# Side-chain replacements in a minibinder against a Pneumocystis RNase MRP protein

The starting design is a 76-residue, four-helix minibinder that lies against a largely helical surface of the RNase MRP protein 1 RNA binding domain-containing protein from Pneumocystis. The target sequence may represent a single domain of that protein.

Target: MIKKPNTNELNALWHNYEIICSIFYRNKNQHHGQVWWKYVSMLRQKLRVYFLLPLRLREQQQKKILTFIPNAYLYFSSIIAQGQFPKLGIVLFTIIASIRNIFWKDETFQENTQEIDSEDIGEVIDICF

Starting design: MEEELKSILERLKQVKSDEELDKVLAEASAFFRKYPAGKILGEPPTPKDPKEYEKIYFKVAAQAGPPEIAKRLLSQ

A model of the two together, with the target as the first chain:
């Protein structure tokens, strides 16, 4: 379920954003047109929007970021596997893992309760009542 | 496999030389070739197994310190 970041998590999220901005501006000219770079650009914009939004509107932006992360993970892991940009890939991979952990609390009892129902990946029982 | 990734990330935080760093980076690349989220050859698959996806993210996030990793890897 989506969770509201606490102060420490917001600080961590901001640090993630600063790192992404540094990567984006330092490497912008070298990676034009590459798909993984487009995901860096999109991630930077989505986080920028998150921090610009008033608190009541942030949950929808959290949902957009959470929906975006699986594809970003695939592209960032791919550049590590290919060995082209392993340093950047590893940093970006850890950032999206951190962002997901900040925005999402896994509902382990809900997913365990539904493991048979949805084959084996079912959500834990609905924790977000 | 989660232990393998954890070991790689811990070593990256502690690396002191360029030679050790290159070795650990090569191991990271090999790890992601061994356990790809999908086919690597230029088309990203949509994740089909949310538990494997979440499992990887949780292990990396539990060991991640993106500022610490970025400091070690991008400080040049």
């Amino acid at each position: 379920m989506i969770k509201k970041p606490n102060t420490n998590e917001l600080n961590a999220l901001w640090h993630n954003y600063e790192i992404i901005c540094s990567i984006f501006y330092r490497n912008k000219n070298q990676h034009h047109g590459q798909v993984w770079w487009k995901y860096v650009s999109m991630l930077r914009q989505k986080l920028r929007v998150y921090f610009l939004l008033p608190l009541r509107l942030r949950e929808q932006q959290q949902k957009k970021i959470l929906t975006f992360i699986p594809n970003a993970y695939l592209y960032f892991s791919s550049i590590i596997a290919q060995g082209q940009f392993p340093k950047l890939g590893i940093v970006l991979f850890t950032i999206i893992a951190s962002i997901r952990n900040i925005f999402w609390k896994d509902e382990t009892f809900q997913e365990n309760t539904q493991e048979i129902d949805s084959e084996d990946i079912g959500e834990v029982i609905d924790i977000c009542f | 496999m989660e232990e393998e990734l954890k070991s790689i990330l811990e070593r990256l935080k502690q690396v002191k030389s360029d030679e050790e760093l290159d070795k650990v980076l090569a191991e990271a690349s090999a790890f992601f070739r061994k356990y790809p989220a999908g086919k690597i050859l230029g088309e990203p698959p949509t994740p089909k197994d949310p538990k494997e996806y979440e499992k990887i993210y949780f292990k990396v996030a539990a060991q991640a310190g993106p500022p610490e990793i970025a400091k070690r890897l991008l400080s040049q």

All structures and binding outcomes described here are computed predictions, with no affinity measurements behind them.

The binder's first helix touches target Ile90, and its second runs past target Ile80, Ala81 and Pro86, forming hydrogen bonds to the backbone. The third presents aromatic rings to target Tyr73, Phe93 and Arg100, while the fourth covers target Ile19, Ile23 and Val91. Each variant is built from and compared with the best design so far, called the template.

## 1. Leu9→Glu + Tyr57→Arg

Binder Leu9, in helix 1, grazes target Ile90 and Thr94, while binder Tyr57, in helix 3, rests against target Tyr73 and Phe93. If both replacements are made, predicted binding is far poorer. No reliable binding pose emerges. Charges probably suit these largely nonpolar surroundings badly, although neither replacement can be singled out.

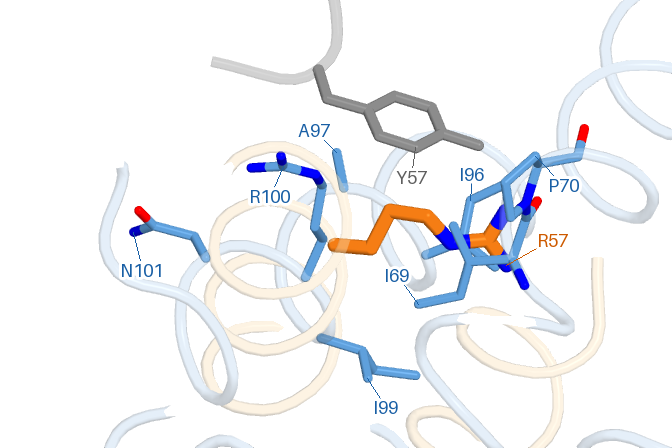
Tyr57→Arg overlaid on the template's pose, with the old side chain gray, the new one orange and target residues, including Ile96 and Arg100, blue. In every panel, a dashed line is a polar contact in that particular model; only those that persist from model to model count as bonds in the text.

## 2. Phe58→Leu

Binder Phe58, in helix 3, lies against target Arg100. The leucine variant's predicted grip on the target is much looser than before. Its position on the target is uncertain. An aromatic face can stack with arginine, an interaction that leucine presumably cannot replace.

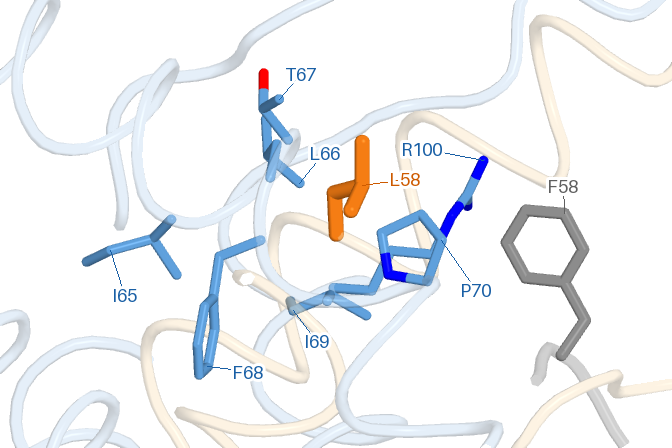
Phe58→Leu overlaid on the template's pose, with target Ile69, Pro70 and Arg100.

## 3. Lys51→Arg + Leu74→Glu

Binder Lys51, in helix 3, makes no lasting target contact, whereas binder Leu74, in helix 4, meets target Ile23 and Val91. Computed binding strength for this variant seems far lower than for the template. The binder cannot be placed reliably. A carboxylate facing aliphatic side chains is the likelier cause, though the pair does not isolate it.

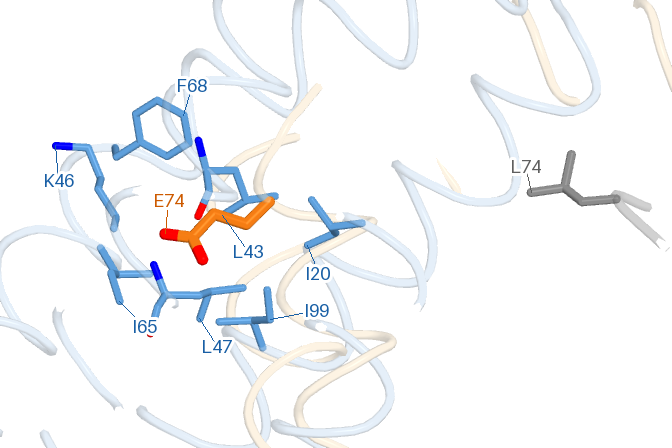
Leu74→Glu overlaid on the template's pose, with target Ile20, Leu43 and Lys46.

## 4. Glu54→Asp + Pro66→His

Binder Glu54, in helix 3, has no consistent partner, and binder Pro66, in helix 4, sits on target Thr94, Ile95 and Ser98. Applied together, these replacements are predicted to yield a looser binder.

The aspartate forms a salt bridge with target Arg100, and the histidine retains proline's contacts while hydrogen-bonding to target Asn16. However, binder Pro67 and Ile69 lose target Ile19 and Val91, respectively. The polar gains may not repay this lost packing.

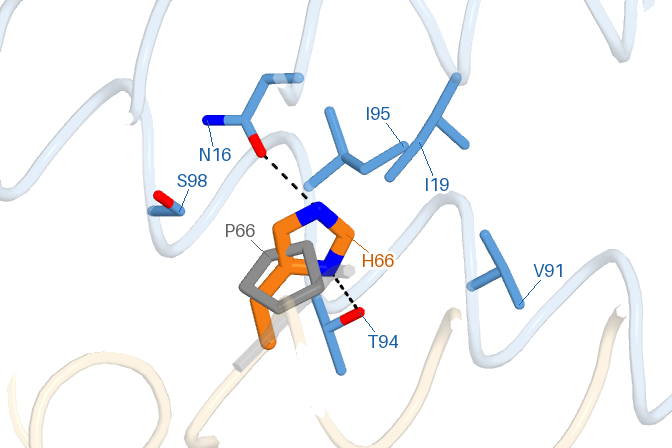
Pro66→His with target Asn16, Thr94, Ile95 and Ser98.

## 5. Phe32→Tyr + Ile40→Gly

Binder Phe32, in helix 2, nestles among target Ser77, Ile80, Ala81 and Phe93, while the binder's loop residue Ile40 brushes target Ser78. With both replacements, the binder is expected to bind more avidly, and it becomes the template.

The tyrosine keeps the same partners, and the glycine has no persistent contact, so the contacts do not explain the gain. The added hydroxyl, a more flexible loop or both could contribute.

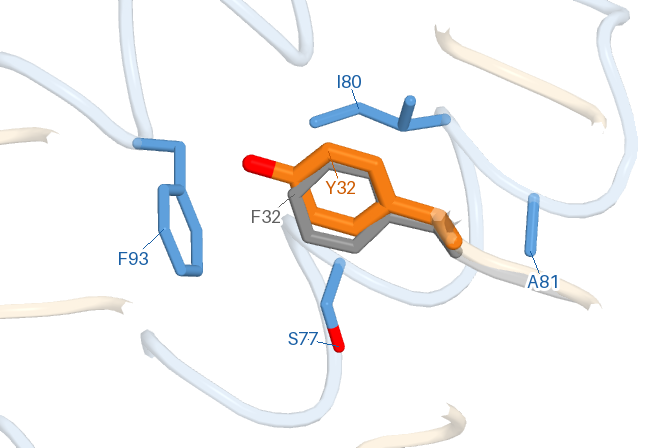
Phe32→Tyr with target Ser77, Ile80, Ala81 and Phe93.

## 6. Glu54→Lys + Ala62→Phe

In helix 3 of the new template, Glu54 touches target Tyr73, and binder Ala62 fits against target Ala97 and Asn101. If both are replaced, modelled binding is likely to be much poorer. No dependable complex results. The phenyl ring may overfill the space available to alanine, but the charge reversal could also matter.

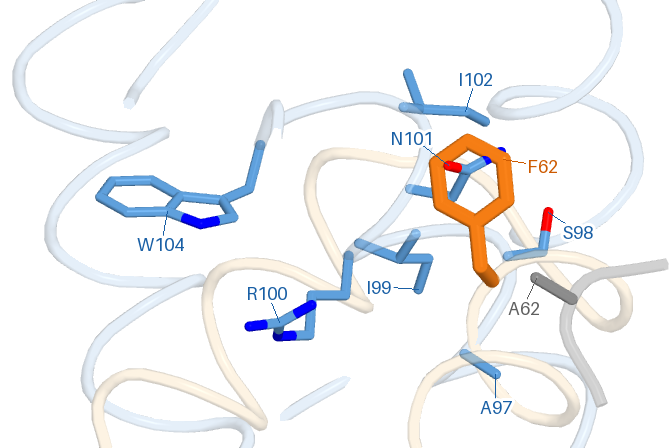
Ala62→Phe overlaid on the template's pose, with target Ala97, Arg100 and Asn101.

## 7. Tyr57→His

Binder Tyr57 still leans on target Tyr73 and Phe93. The histidine variant's computed grip is looser than before. Histidine retains both neighbours and adds a hydrogen bond to target Tyr73, while binder Glu54 loses touch with that residue. A smaller, more polar ring probably covers this aromatic patch less effectively.

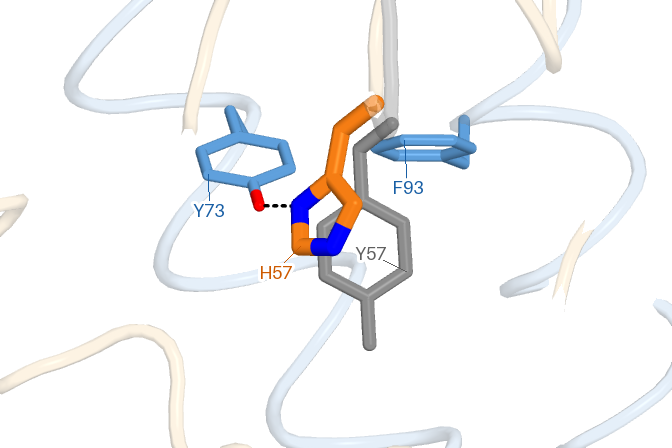
Tyr57→His with target Tyr73 and Phe93.

## 8. Ser29→Val + Tyr53→Phe

Binder Ser29, in helix 2, hydrogen-bonds to the backbone of target Ile80, and binder Tyr53, in helix 3, only skims target Tyr73. Predicted binding strength for this variant is far lower than for the template.

The valine contacts target Gly83 and Pro86, the phenylalanine remains marginal, and binder Arg33 gains a hydrogen bond to the backbone of target Gln82. Losing serine's hydrogen bond plausibly outweighs these additions, though the replacements are not separated.

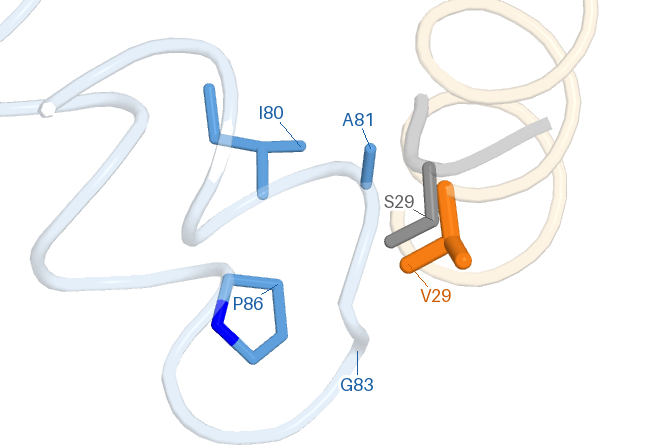
Ser29→Val with target Ile80, Ala81, Gly83 and Pro86.

## 9. Phe58→Leu

In the current template, binder Phe58 reaches target Ile69, Tyr73, Ile96, Ala97 and Arg100. Leucine, applied to this binder, again yields a much looser predicted complex, with no well-defined pose. The agreement between templates suggests that this site needs a broad, flat ring as well as hydrophobicity.

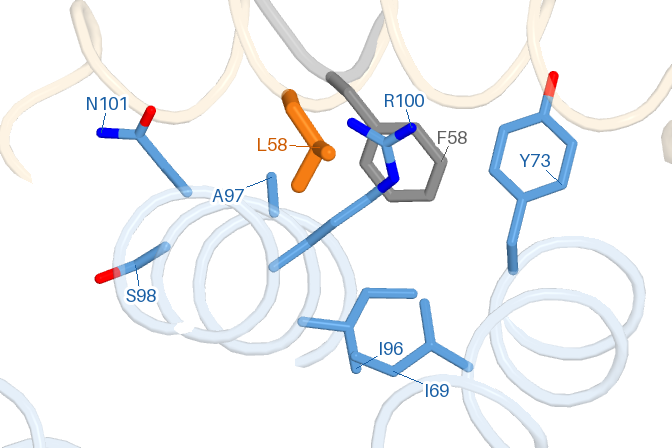
Phe58→Leu overlaid on the template's pose, with target Ile69, Tyr73, Ile96 and Arg100.

## 10. Ser29→Glu

Binder Ser29, the partner of target Ile80's backbone, is now replaced alone. With glutamate, the binder is expected to bind far less avidly. Its placement is unresolved. Glutamate is longer and, like valine, has no side-chain hydrogen bond donor, which points to a need for the small hydroxyl group.

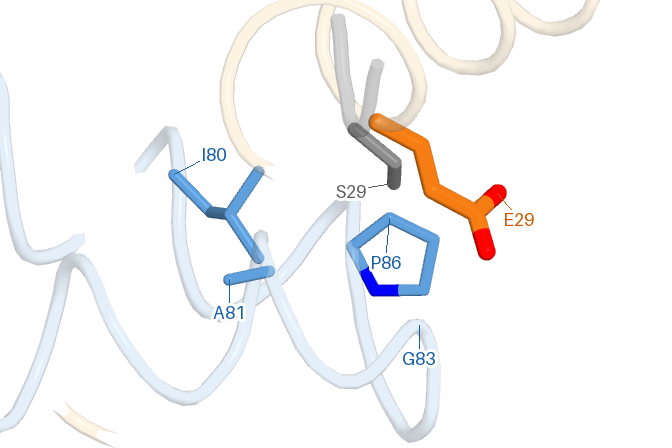
Ser29→Glu with target Ile80, Ala81, Gly83 and Pro86.

## 11. Tyr32→Leu

Binder Tyr32 spans target Ser77, Ile80, Ala81 and Phe93. If leucine takes its place, binding is predicted to be poorer. Leucine holds target Ile80 and Ala81 but loses Ser77 and Phe93, suggesting that it lacks the reach shared by phenylalanine and tyrosine.

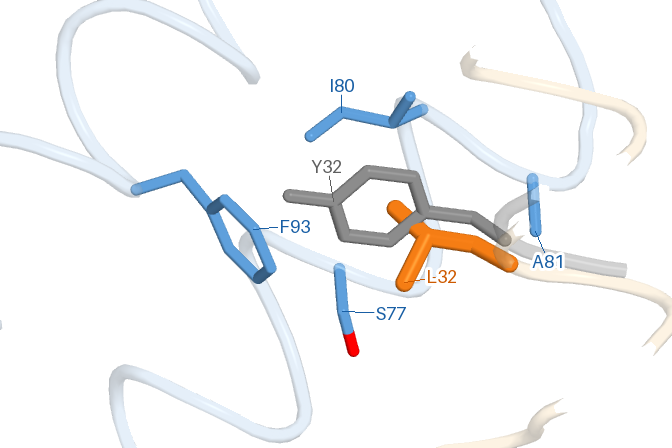
Tyr32→Leu with target Ser77, Ile80, Ala81 and Phe93.

## 12. Leu12→Tyr

Binder Leu12, in helix 1, presses against target Ile90. The tyrosine variant's modelled grip is far looser than before, and no trustworthy arrangement is found. The larger, polar-tipped ring may crowd the interface or disturb the binder's own helix packing.

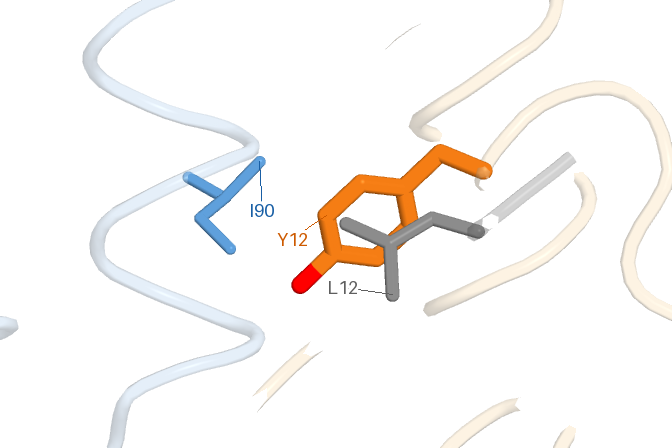
Leu12→Tyr with target Ile90.

## 13. Ala62→Thr

Binder Ala62 sits against target Ala97 and Asn101. Computed binding strength for the threonine variant seems much lower than for the template. As with the variant carrying phenylalanine here, the pose is uncertain. There is apparently little room for more than a methyl group, and threonine's β-branch may also destabilize the helix.

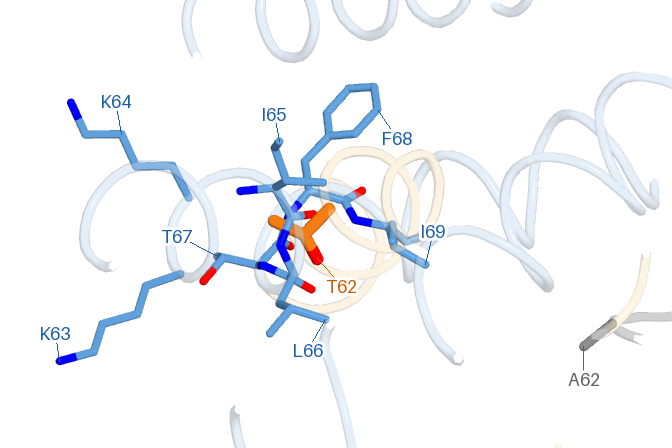
Ala62→Thr overlaid on the template's pose, with target Lys63 through Ile69.

## 14. Ala61→Val

Binder Ala61, in helix 3, contacts target Phe93 and Thr94. Valine, applied here, is predicted to yield a looser binder.

It additionally reaches target Ala97, but contacts change along helix 4. Binder Pro66 loses target Ile95, binder Pro67 loses target Ile19, and binder Ile69 trades target Val91 for Thr94. The added bulk may act as a wedge that unseats the neighbouring helix.

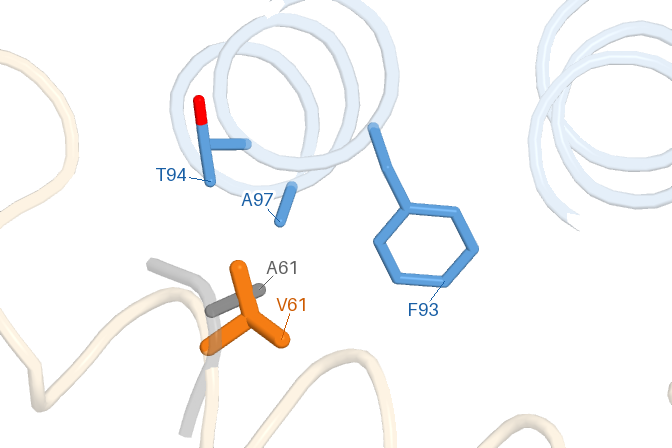
Ala61→Val with target Phe93, Thr94 and Ala97.

## 15. Pro67→Leu

Binder Pro67, early in helix 4, touches target His15 and Ile19. With leucine, the predictions suggest that the binder may well bind more avidly, and this variant becomes the template.

Leucine contacts target Ile19 but not His15, and binder Ile69 loses target Val91. These contacts do not account for the gain, although a flexible aliphatic chain might fit the isoleucine better.

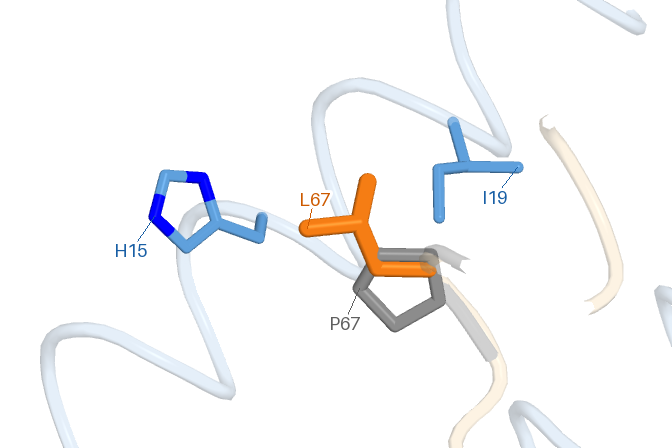
Pro67→Leu with target His15 and Ile19.

## 16. Leu74→Met

Binder Leu74 rests on target Ile23 and Val91. If methionine is introduced, computed binding is likely to be better, and the replacement joins the template.

Methionine keeps those partners and extends to target Ile19, while binder Ser29 gains a hydrogen bond to the backbone of target Ala81. The longer, unbranched chain probably covers this hydrophobic patch more completely.

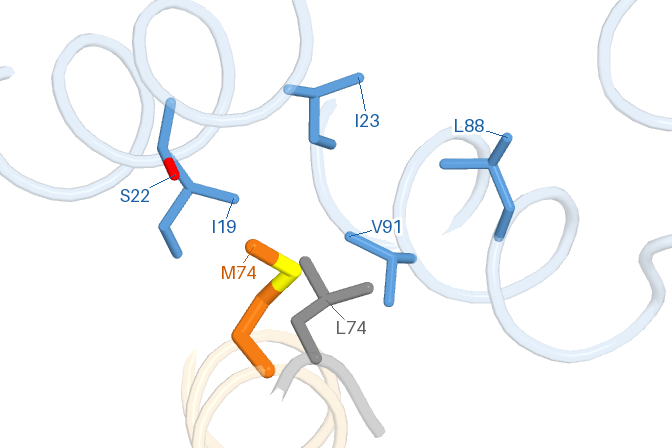
Leu74→Met with target Ile19, Ile23 and Val91.

## 17. Ile69→Phe

Binder Ile69, in helix 4, now lies against target Thr94. The phenylalanine variant's predicted grip is much looser than before.

The ring meets target Lys87, Ile90 and Val91, and the binder shifts. Its Ala61 and Ala62 gain target Thr94 and Ala97, respectively, but its Ser29, Ala37 and Phe58 lose target Ala81, Leu74 and Phe93. Accommodating the ring seems to compromise the fit elsewhere.

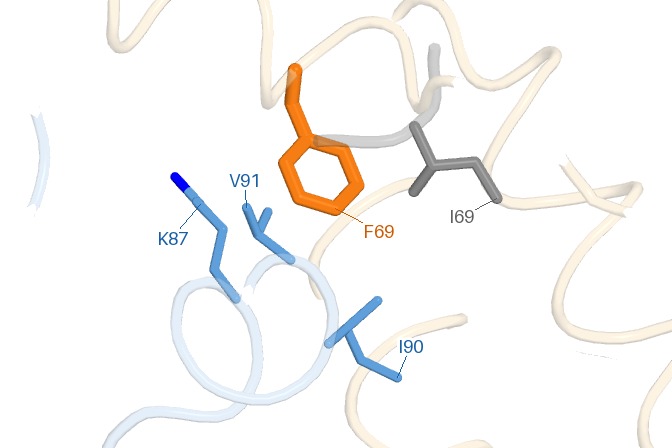
Ile69→Phe with target Lys87, Ile90 and Val91, the template overlaid on the variant's pose.

## 18. Met74→Glu

Binder Met74 covers target Ile19, Ile23 and Val91. Modelled binding strength for the glutamate variant seems far lower than for the template.

Glutamate forms a salt bridge with target Arg26 but gives up target Ile23. Among other rearrangements, binder Phe58 and Ala61 lose target Phe93. The ion pair probably cannot offset placing a charge on a hydrophobic patch, consistent with variant 3.

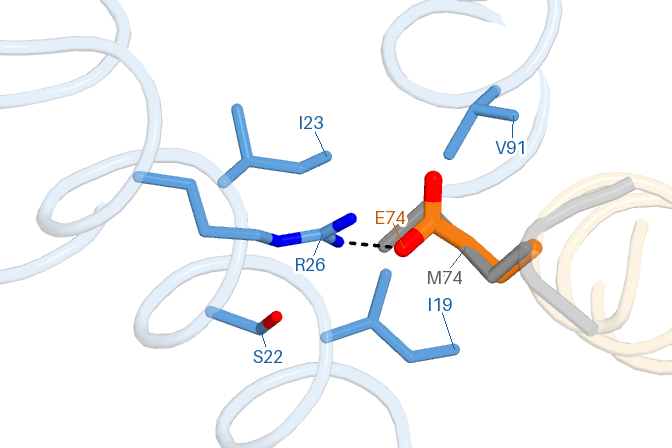
Met74→Glu with target Ile19, Ile23, Arg26 and Val91.

## 19. Ala37→Phe

Binder Ala37, in the loop after helix 2, touches target Tyr73 and Leu74. Phenylalanine, applied here, is expected to yield a much looser binder.

The ring adds target Ser77, and binder Tyr57 gains hydrogen bonds to the backbone of target Phe93 and Thr94. Yet binder Ser29 loses its bond to target Ala81, and binder Phe58 and Ala61 lose target Phe93. Bulk in the loop may disturb how the helices seat.

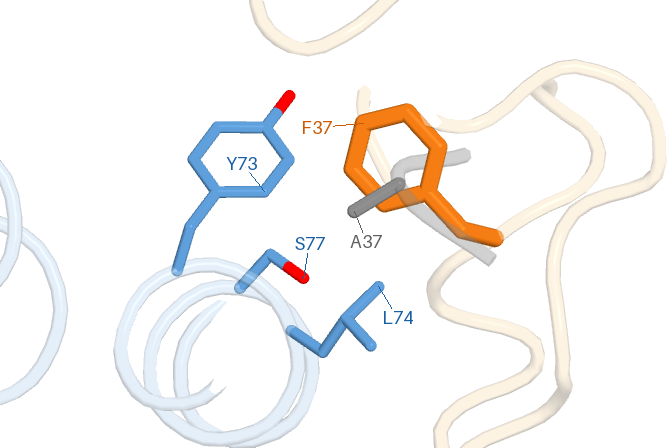
Ala37→Phe with target Tyr73, Leu74 and Ser77.

## The resulting design and the target's preferences

The best design is variant 16, which carries Phe32→Tyr + Ile40→Gly + Pro67→Leu + Leu74→Met. It is predicted to bind far better than the starting design, and its interface is modelled with confidence.

Final design: MEEELKSILERLKQVKSDEELDKVLAEASAFYRKYPAGKGLGEPPTPKDPKEYEKIYFKVAAQAGPLEIAKRLMSQ

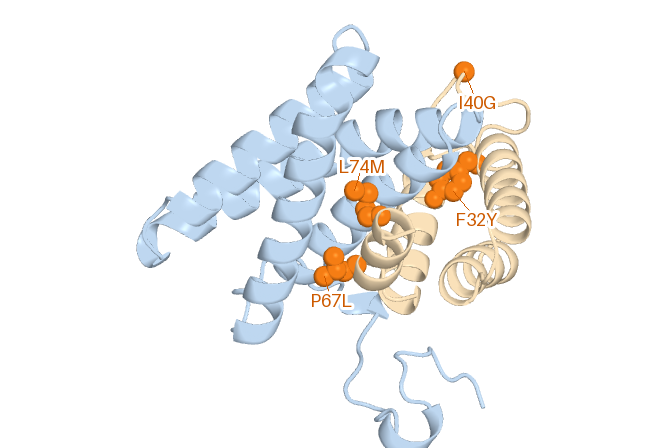
The whole final complex, with the target pale blue, the binder pale orange and side chains that differ from the start as orange spheres.

The predictions favor aromatic rings at binder positions 32, 57 and 58, covering the target surface around Tyr73, Ile80, Phe93 and Arg100. Alongside them, they favor serine at binder position 29 to hydrogen-bond with the target backbone. Tyrosine at 32 and glycine at 40 are supported as an improvement only as a pair.

On helix 4, flexible nonpolar side chains are preferred. Binder Met74 spans target Ile19, Ile23 and Val91, and binder Leu67 lies against target Ala12, His15 and Asn16 in the final model. Elsewhere the predictions favor keeping alanine at binder positions 37, 61 and 62, and aliphatic residues at 12 and 69.

They disfavor enlarging these close-fitting residues, shrinking the aromatic rings, and placing glutamate at binder position 29 or 74. On this target, a new salt bridge or hydrogen bond is not expected to help when it comes at the expense of existing nonpolar packing.